The target was a helix-turn-helix protein, with this sequence: MTSKELIKTLMTEHDITNAEMAKTLGITQAALWDRLNPKKSDNTTVAKLGDMLSVMGYKIMVVPDETPIPEGGYEVGQTDMVG

The starting antibody Fv, numbered sequentially along each chain, was: VH: EVQLVESGGGLVQPGGSLRLSCAASGFTFFGADMNWVRQAPGKGLEWVGEIFKKKDSYTTHYAESVKGRFTISRDDSKNSLYLQMNSLKTEDTAVYYCARLSPGDDDDDDYDENLSPWGQGTTVTVSS VL: DIVMTQTPLSLSVTPGQPASISCKSSQSVEFALGFAYLNWVLQKPGQSPQRLIYEYSKRDSGVPDRFSGSGSGTDFTLKISRVEAEDVGVYYCMQEYSLDTFGQGTKLEIK

A model of the two together, with the target as the first chain:
């Protein structure tokens, strides 16, 4: 799951609008529109991702790889390993 | 005054090439993603392609109908957008518009311009 | 490519009456609630296109408040509460979620 896919999922689940997210982050709606543009590379910094997640009550955790995903948690990464 | 002005249209034979230019003024060109849109005679609007701003590595995308034949480029120092058209076909006959279609804002810069200018268009006729 | 389907393709309206144009996308163009990459563009006779509505519901500067956009997911609507003679032209919906595509256009005429 990419960072943009996670933000899309959480905004949908929490009924958070573009206007609400942008206002809480202190940026314009146009800036958020551009940041989340699906046509652009998912190169969001950890800081920007953390800020958007905190609007919805989430935080980023770094855990050993064998750690199970907690209930209500998400895994953010590149692509699934094959084989 | 916000303005886009296309030029370089004309009559060309099938298989020929043509280069369109678009001069921008009155807005922050380097902060905008830019587009070419065309309209065949008596038809609707058709998106041709886009080029993202420098922050987004000038990435280009093209409609399937022109992919491999058309190339979009830009020169931010001249506030100019270009469309190189090769291997032209009769179905490429249209009025070509340059346009800014989407809001372009960098959350690290204060050039938030929610403008959507379109040029007046330049006509390309591909006919034998 | 995301296919944008407009209905109706032609509309004749008596001045002062409402008009409604539907735009359906083959896939969702919505990032989140209130966050759709969907625009409405008007081309008046003999003129270049101009954007009326961005982010599915936000009017561009100078667009009268009789124009309103609404919708979600794959279903979007442009409404004109009272059509005026200056509203004649061809209305297009256009998505920017994935490789931009336009609807077929809806020609608005005065009856």
């Amino acid at each position: 799951m990419t960072s943009k896919e996670l933000i899309k999922t959480l905004m949908t689940e929490h009924d958070i609008t573009n206007a609400e997210m942008a206002k809480t982050l202190g940026i314009t709606q146009a800036a958020l529109w551009d940041r989340l543009n699906p046509k652009k590379s998912d190169n969001t910094t950890v800081a920007k991702l953390g800020d958007m997640l905190s609007v919805m009550g989430y935080k980023i955790m770094v855990v050993p790889d064998e750690t199970p995903i907690p209930e209500g948690g998400y895994e953010v990464g590149q692509t699934d390993m094959v084989g | 005054e916000v303005q886009l002005v296309e030029s370089g249209g004309g009559l060309v034979q099938p298989g020929g090439s043509l280069r369109l230019s678009c001069a921008a003024s009155g807005f922050t060109f380097f902060g905008a993603d830019m587009n070419w849109v065309r309209q065949a005679p008596g038809k609707g609007l058709e998106w041709v392609g886009e080029i993202f701003k420098k922050k987004d590595s000038y990435t280009t995308h093209y409609a399937e109908s022109v992919k491999g034949r058309f190339t979009i480029s830009r020169d931010d120092s001249k506030n100019s957008l270009y469309l190189q058209m090769n291997s032209l076909k009769t179905e490429d006959t249209a009025v070509y518009y340059c346009a800014r279609l989407s809001p372009g804002d960098d959350d690290d810069d204060d050039y938030d311009e929610n403008l959507s200018p379109w040029g007046q268009g330049t006509t390309v006729t591909v006919s034998s | 490519d995301i296919v944008m389907t407009q209905t109706p393709l032609s509309l004749s309206v008596t001045p002062g009456q409402p008009a409604s144009i539907s735009c359906k996308s083959s896939q969702s163009v919505e990032f989140a609630l209130g966050f759709a990459y969907l625009n409405w563009v008007l081309q008046k006779p003999g003129q270049s296109p101009q954007r009326l509505i961005y982010e599915y519901s936000k009017r561009d500067s100078g667009v009268p408040d009789r124009f309103s956009g609404s919708g979600s997911g794959t279903d979007f609507t442009l409404k004109i509460s009272r059509v005026e003679a200056e509203d004649v032209g061809v209305y297009y919906c256009m998505q920017e979620y994935s490789l931009d595509t336009f609807g077929q256009g809806t020609k608005l005429e005065i009856k």

Every structure and binding effect described here was computed, not measured.

## Design 1

We began with heavy D112→N and light Y37→N. The aspartate rested against target T28, while the tyrosine packed on target W33, N37 and P38 and hydrogen-bonded to the backbone there. In this variant, interaction with the target was predicted to be disfavoured, so the starting design remained our template, the best so far.

No reliable pose emerged. Asparagine was probably too short to replace the tyrosine, though either substitution could have been responsible.

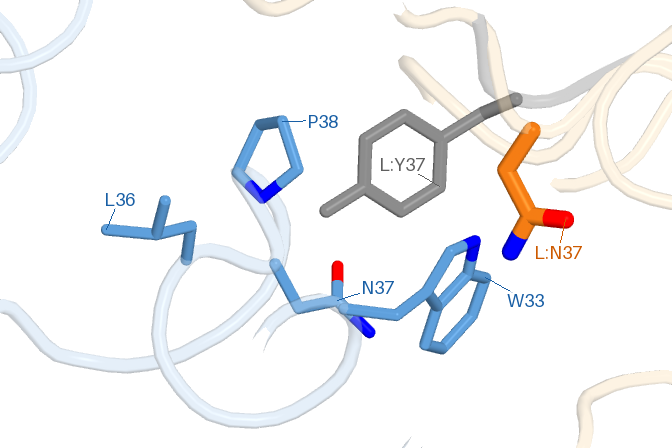
Light Y37→N laid onto the template's pose, with the old side chain gray, the new one orange and target W33, L36, N37 and P38 blue. Dashes in these pictures mark polar contacts in a single prediction; a bond that most other predictions lack is treated as absent in the text.

## Design 2

Next came light G34→Y and F35→L, neighbours in CDR-L1. The glycine grazed target N18, and the phenylalanine lay against target M11, N18, L32, W33 and L36. The computed verdict was roughly unchanged binding, and the template stayed.

The tyrosine reached target T17, and the leucine kept target N18, W33 and L36, but the loop lost its backbone hydrogen bonds to target K8. Gains and losses may have cancelled.

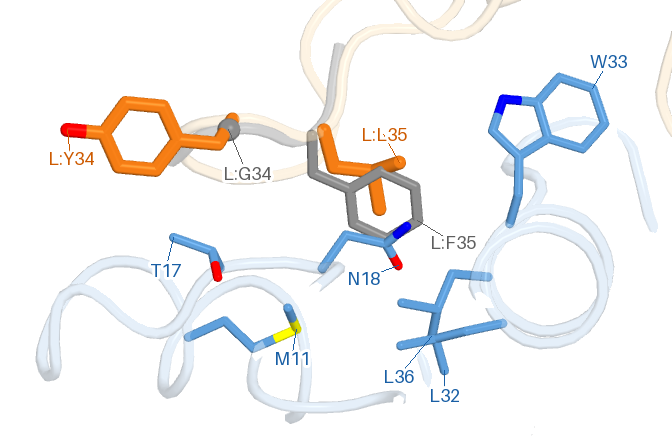
Light F35→L and G34→Y with target M11, T17, N18, L32, W33 and L36.

## Design 3

Light A32→M and Y97→W enlarged residues that touched target M11 and P38, respectively. Once they were made, the predicted interaction was undermined. The binder could not be placed with confidence, so crowding at either site was only a guess.

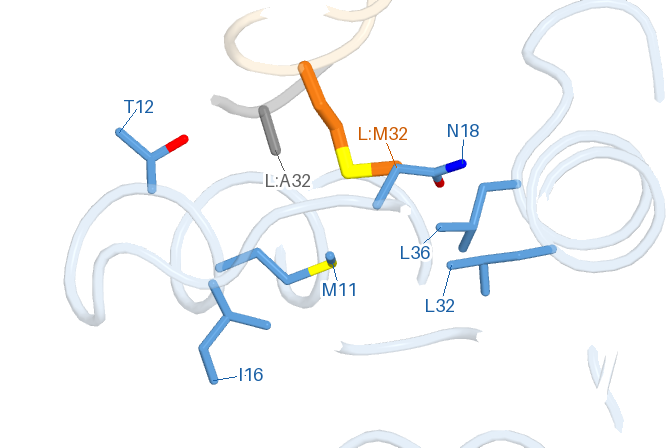
Light A32→M near target M11, T12, I16 and N18.

## Design 4

In CDR-H3, heavy D105→N and D108→G removed two negative charges. The first aspartate brushed target A30, A31 and D34, and the second formed a salt bridge with target K48. This pair tended to leave modelled binding alone and was not kept.

The asparagine still only skimmed the surface, and the glycine made no steady contact. The salt bridge seemed dispensable, as those exposed to water often are.

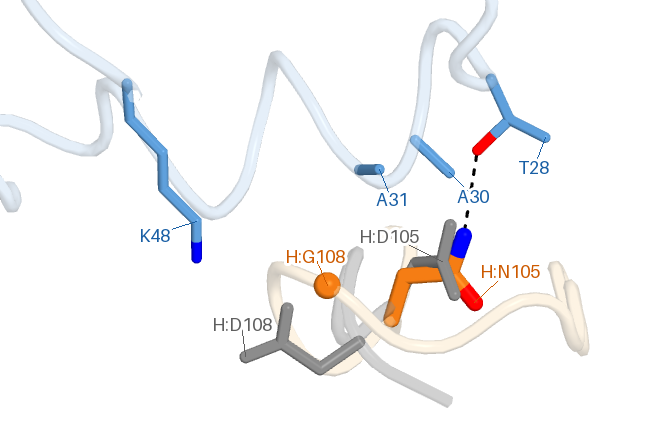
Heavy D105→N and D108→G with target T28, A30, A31 and K48.

## Design 5

Heavy F52→E replaced a CDR-H2 ring lying on target K39 and K40, and light K58→H replaced a CDR-L2 lysine hydrogen-bonded to target Q29. With the template as the baseline, predicted affinity stayed about level, and neither was carried forward.

The histidine preserved the bond to target Q29. The glutamate packed against target K40 and S41 and hydrogen-bonded to the latter, while heavy E50 gained a salt bridge to target K40. New polar contacts plausibly made up for the ring.

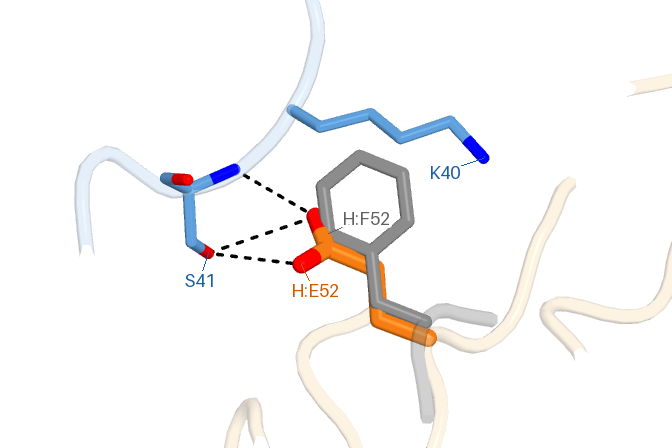
Heavy F52→E with target K40 and S41, the old binder laid onto the new pose.

## Design 6

Heavy F52→R and light F35→H changed two phenylalanines, one on target K39 and K40, the other on the patch around target M11, W33 and L36. Under these substitutions, predicted affinity went down sharply.

There was no trustworthy pose to inspect. Arginine may have been repelled by the lysines, and histidine may have been too polar for that largely hydrophobic patch.

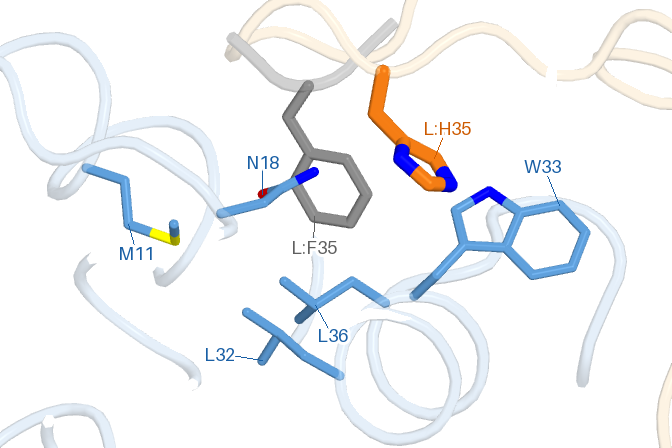
Light F35→H with target M11, N18, L32, W33 and L36.

## Design 7

Heavy F52→I again changed the ring on target K39 and K40, while light L33→K changed a leucine touching target D15. For this variant, interaction was expected to be disfavoured.

You might have anticipated a salt bridge from lysine to aspartate, but no dependable structure supported one. Branched isoleucine may also have been a poor replacement for a flat ring.

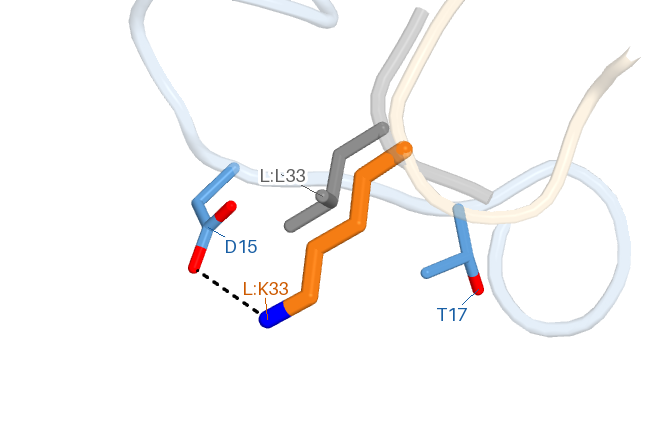
Light L33→K beside target D15 and T17.

## Design 8

Then came heavy S102→L and light F31→W. The serine sat against target W33. The phenylalanine contacted target I7, K8, M11 and L36, with a backbone hydrogen bond to that lysine. The predicted verdict was reduced binding.

The pose was uncertain, but both side chains had grown, perhaps where there was little room to spare.

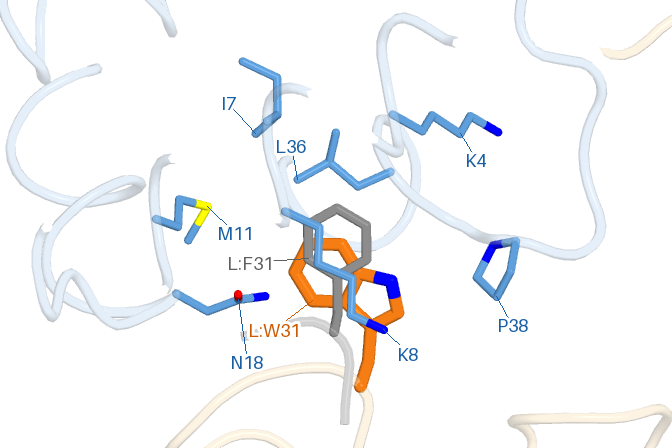
Light F31→W near target I7, K8, M11 and L36.

## Design 9

Heavy F52→T shortened the side chain on target K39 and K40, and light E96→Y replaced a CDR-L3 glutamate lying against target W33. Once both were made, the modelled interaction was severely undermined.

No convincing pose remained. Lost packing on the lysines and crowding of the tryptophan were both possible causes.

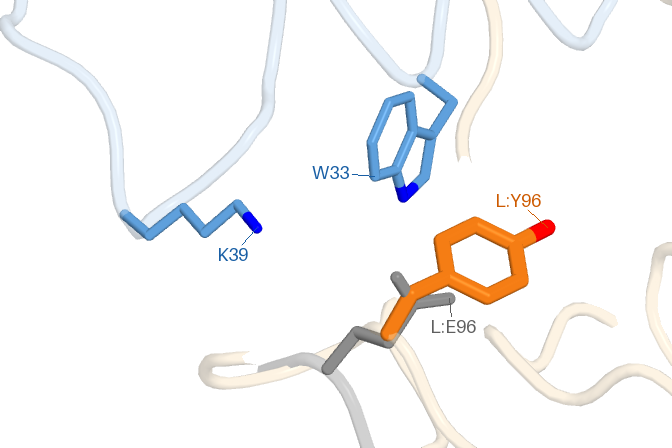
Light E96→Y with target W33 and K39.

## Design 10

Consider heavy D107→Y with light Y97→V. The aspartate formed salt bridges with target R35 and K48, and the tyrosine covered target P38. Together, the substitutions tended to worsen predicted binding.

The new contacts could not be established. Tyrosine lacks the charge for those bridges, and valine offers proline less surface than a ring does, so either loss could have mattered.

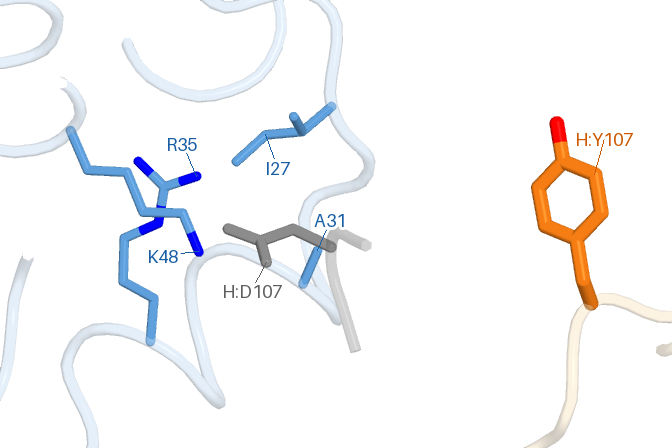
Heavy D107→Y laid onto the template's pose, with target I27, A31, R35 and K48.

## Design 11

Light L33→F and Y37→R altered the leucine on target D15 and the tyrosine on target W33, N37 and P38. Relative to the template, they lowered computed affinity.

Again the binder had no well-defined placement. Arginine can donate hydrogen bonds, but it probably could not copy the way tyrosine combined them with ring packing.

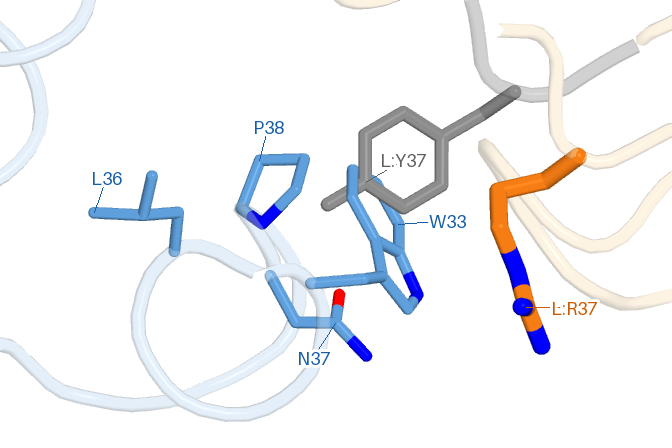
Light Y37→R with target W33, L36, N37 and P38.

## Design 12

Heavy D105→S came with light L33→P. The aspartate lightly touched target A30, A31 and D34, and the leucine leaned on target D15. Under this pair, predicted affinity went up, and the design became the template.

The serine settled against target A30 and A31, and the proline contacted target T12 as well as D15. A small neutral residue may have suited a surface next to the acidic target D34, and proline may have stiffened CDR-L1. Neither effect was isolated.

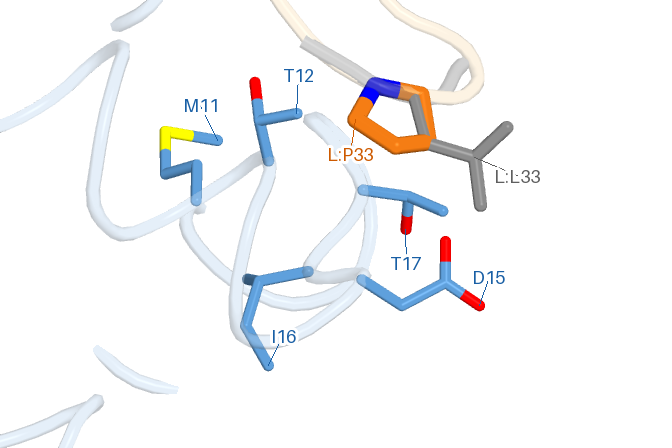
Light L33→P with target M11, T12, D15, I16 and T17.

## Design 13

On that template came heavy D108→R and light Y37→N. The aspartate now had no stable contact, while the tyrosine still held target W33, N37 and P38. In this variant, interaction was predicted to be strongly disfavoured.

No reliable pose was found. Both designs containing light Y37→N had now fared poorly, which pointed toward the tyrosine's packing and hydrogen bonds, although the arginine could have added to the cost.

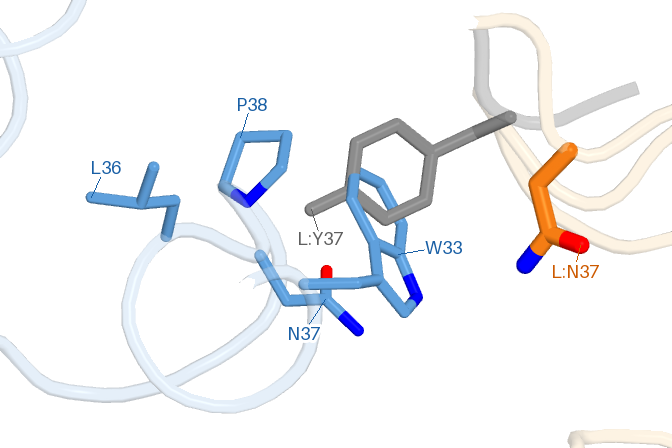
Light Y37→N with target W33, L36, N37 and P38.

## Design 14

Light F35→Y added a hydroxyl to the ring among target M11, N18, L32, W33 and L36, and light K58→S shortened the partner of target Q29. The modelled verdict was reduced binding.

The tyrosine kept only target N18 and L36, the serine made no lasting contact, and neighbouring CDR-L1 residues lost target I7, M11 and D15. The hydroxyl may have displaced the loop, with the missing hydrogen bond a possible further cost.

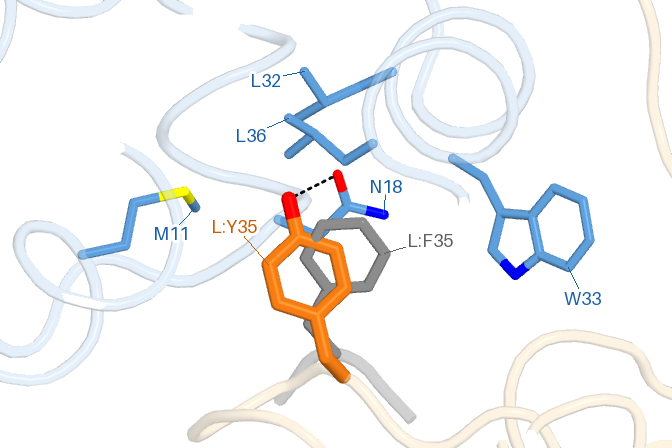
Light F35→Y with target M11, N18, L32, W33 and L36.

## Design 15

Heavy D56→P and light D100→L replaced aspartates that formed salt bridges with target K40 and K39, respectively. The heavy-chain aspartate also lay near the like-charged target D34. Once these were made, the computed interaction was weakened.

The proline just grazed target N43, and the leucine found no steady partner. Losing both bridges apparently outweighed any relief from repulsion.

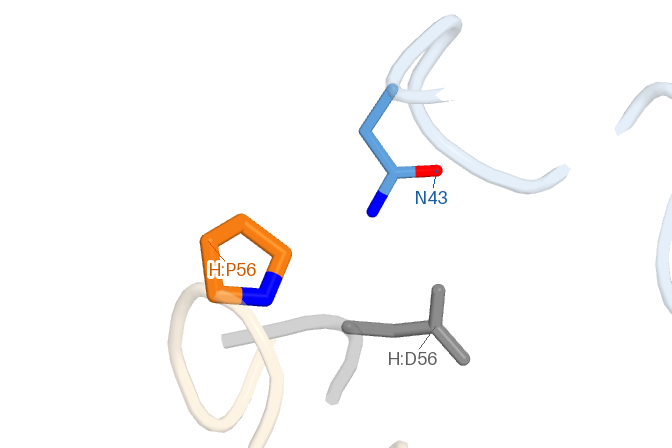
Heavy D56→P near target N43, the old binder laid onto the new pose.

## Design 16

Consider heavy N114→Y with light F35→L. The CDR-H3 asparagine had no consistent target contact, and the phenylalanine lay on target M11, N18, L32, W33 and L36. This pair greatly improved predicted binding and gave us a new template.

The leucine kept target N18, W33 and L36. Light F31 gained target K4 and P38 while losing I7, light P33 traded target D15 for M11, and light E30 lost its bond to target K8. The smaller leucine may have let the loop resettle, yet it had brought no net gain alongside light G34→Y in design 2. The new heavy-chain tyrosine made no steady target contact, so the contacts did not explain the size of the gain.

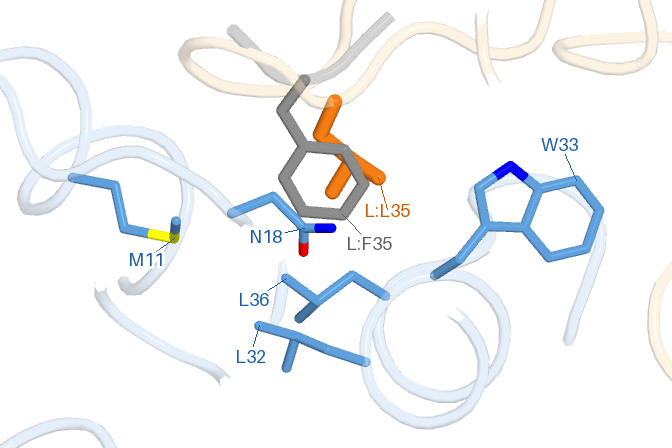
Light F35→L with target M11, N18, L32, W33 and L36.

## Design 17

Light L35→H changed that leucine on target N18, W33 and L36, and light S98→E changed a serine just reaching target K39. Against the new template, they lowered expected affinity substantially.

The histidine kept those contacts and added a hydrogen bond to target N18, but light F31 and P33 lost their recently gained ones. The glutamate formed no salt bridge. As in design 6, a polar ring may have suited this patch poorly.

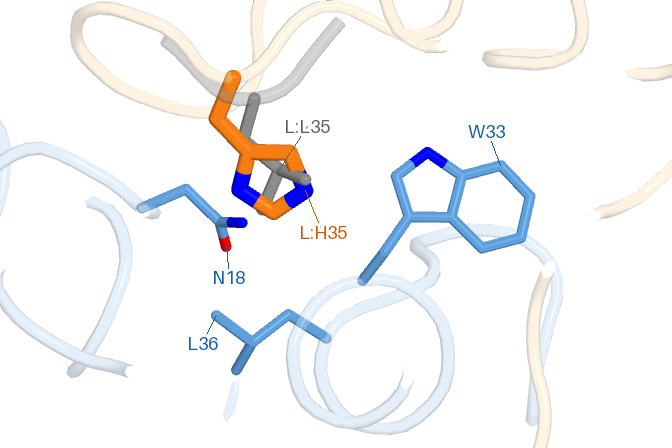
Light L35→H with target N18, W33 and L36.

## Design 18

Light L35→F restored the original ring where leucine touched target N18, W33 and L36, and light E96→D shortened the acid on target W33. Under these substitutions, predicted affinity fell steeply.

The aspartate still touched the tryptophan. The phenylalanine regained target M11, and CDR-L1 largely reverted to its earlier contacts, with light F31 losing target K4 and P38. That supported a role for leucine in this template, though the shorter acid could have contributed.

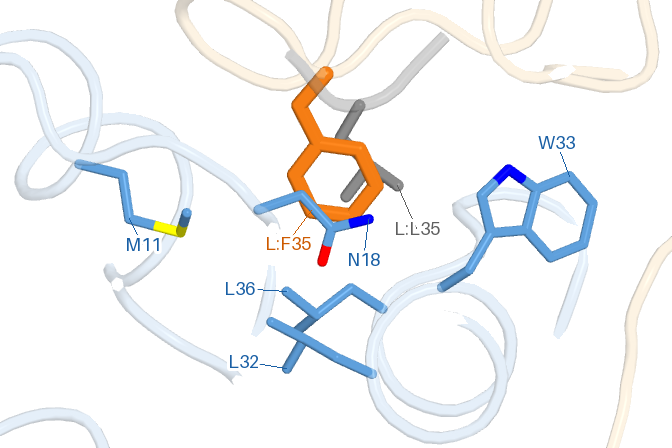
Light L35→F with target M11, N18, L32, W33 and L36.

## What the predictions favoured

The best overall was design 16, predicted to bind far better than the start, with a moderately confident interface. It carried heavy D105→S and N114→Y, and light L33→P and F35→L.

Its sequence was: VH: EVQLVESGGGLVQPGGSLRLSCAASGFTFFGADMNWVRQAPGKGLEWVGEIFKKKDSYTTHYAESVKGRFTISRDDSKNSLYLQMNSLKTEDTAVYYCARLSPGSDDDDDYDEYLSPWGQGTTVTVSS VL: DIVMTQTPLSLSVTPGQPASISCKSSQSVEFAPGLAYLNWVLQKPGQSPQRLIYEYSKRDSGVPDRFSGSGSGTDFTLKISRVEAEDVGVYYCMQEYSLDTFGQGTKLEIK

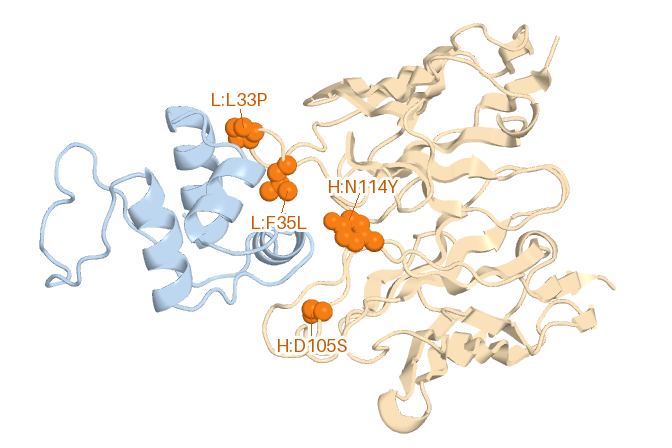
The whole final complex, with the target pale blue, the binder pale orange and side chains that differ from the start as orange spheres.

So what did this target want? Substitutions always came in pairs, so each single-position preference was an inference. The predictions favoured close packing around target W33 and L36. That meant tyrosine at light 37, also bonding to the target backbone, phenylalanine at light 31 and, in the final setting, leucine at light 35. Heavy S102 and P103 and light E55 and E96 also lay against the tryptophan, and light Y97 covered target P38.

They favoured proline at light 33 together with serine at heavy 105, and tyrosine at heavy 114 together with that leucine. In the final model, the proline lay along target M11, T12, I16 and T17, while heavy Y111 covered target A30 and A31 and hydrogen-bonded to D34. Target K39 and K40 called for acidic partners, at heavy 33, 50 and 56 and light 100, with phenylalanine or perhaps glutamate at heavy 52.

The designs to avoid, by these predictions, were those that replaced light Y37, put histidine or tyrosine at light 35, stripped acids from around the two lysines, or added bulk at close contacts such as light 31, 32 and 96 and heavy 102.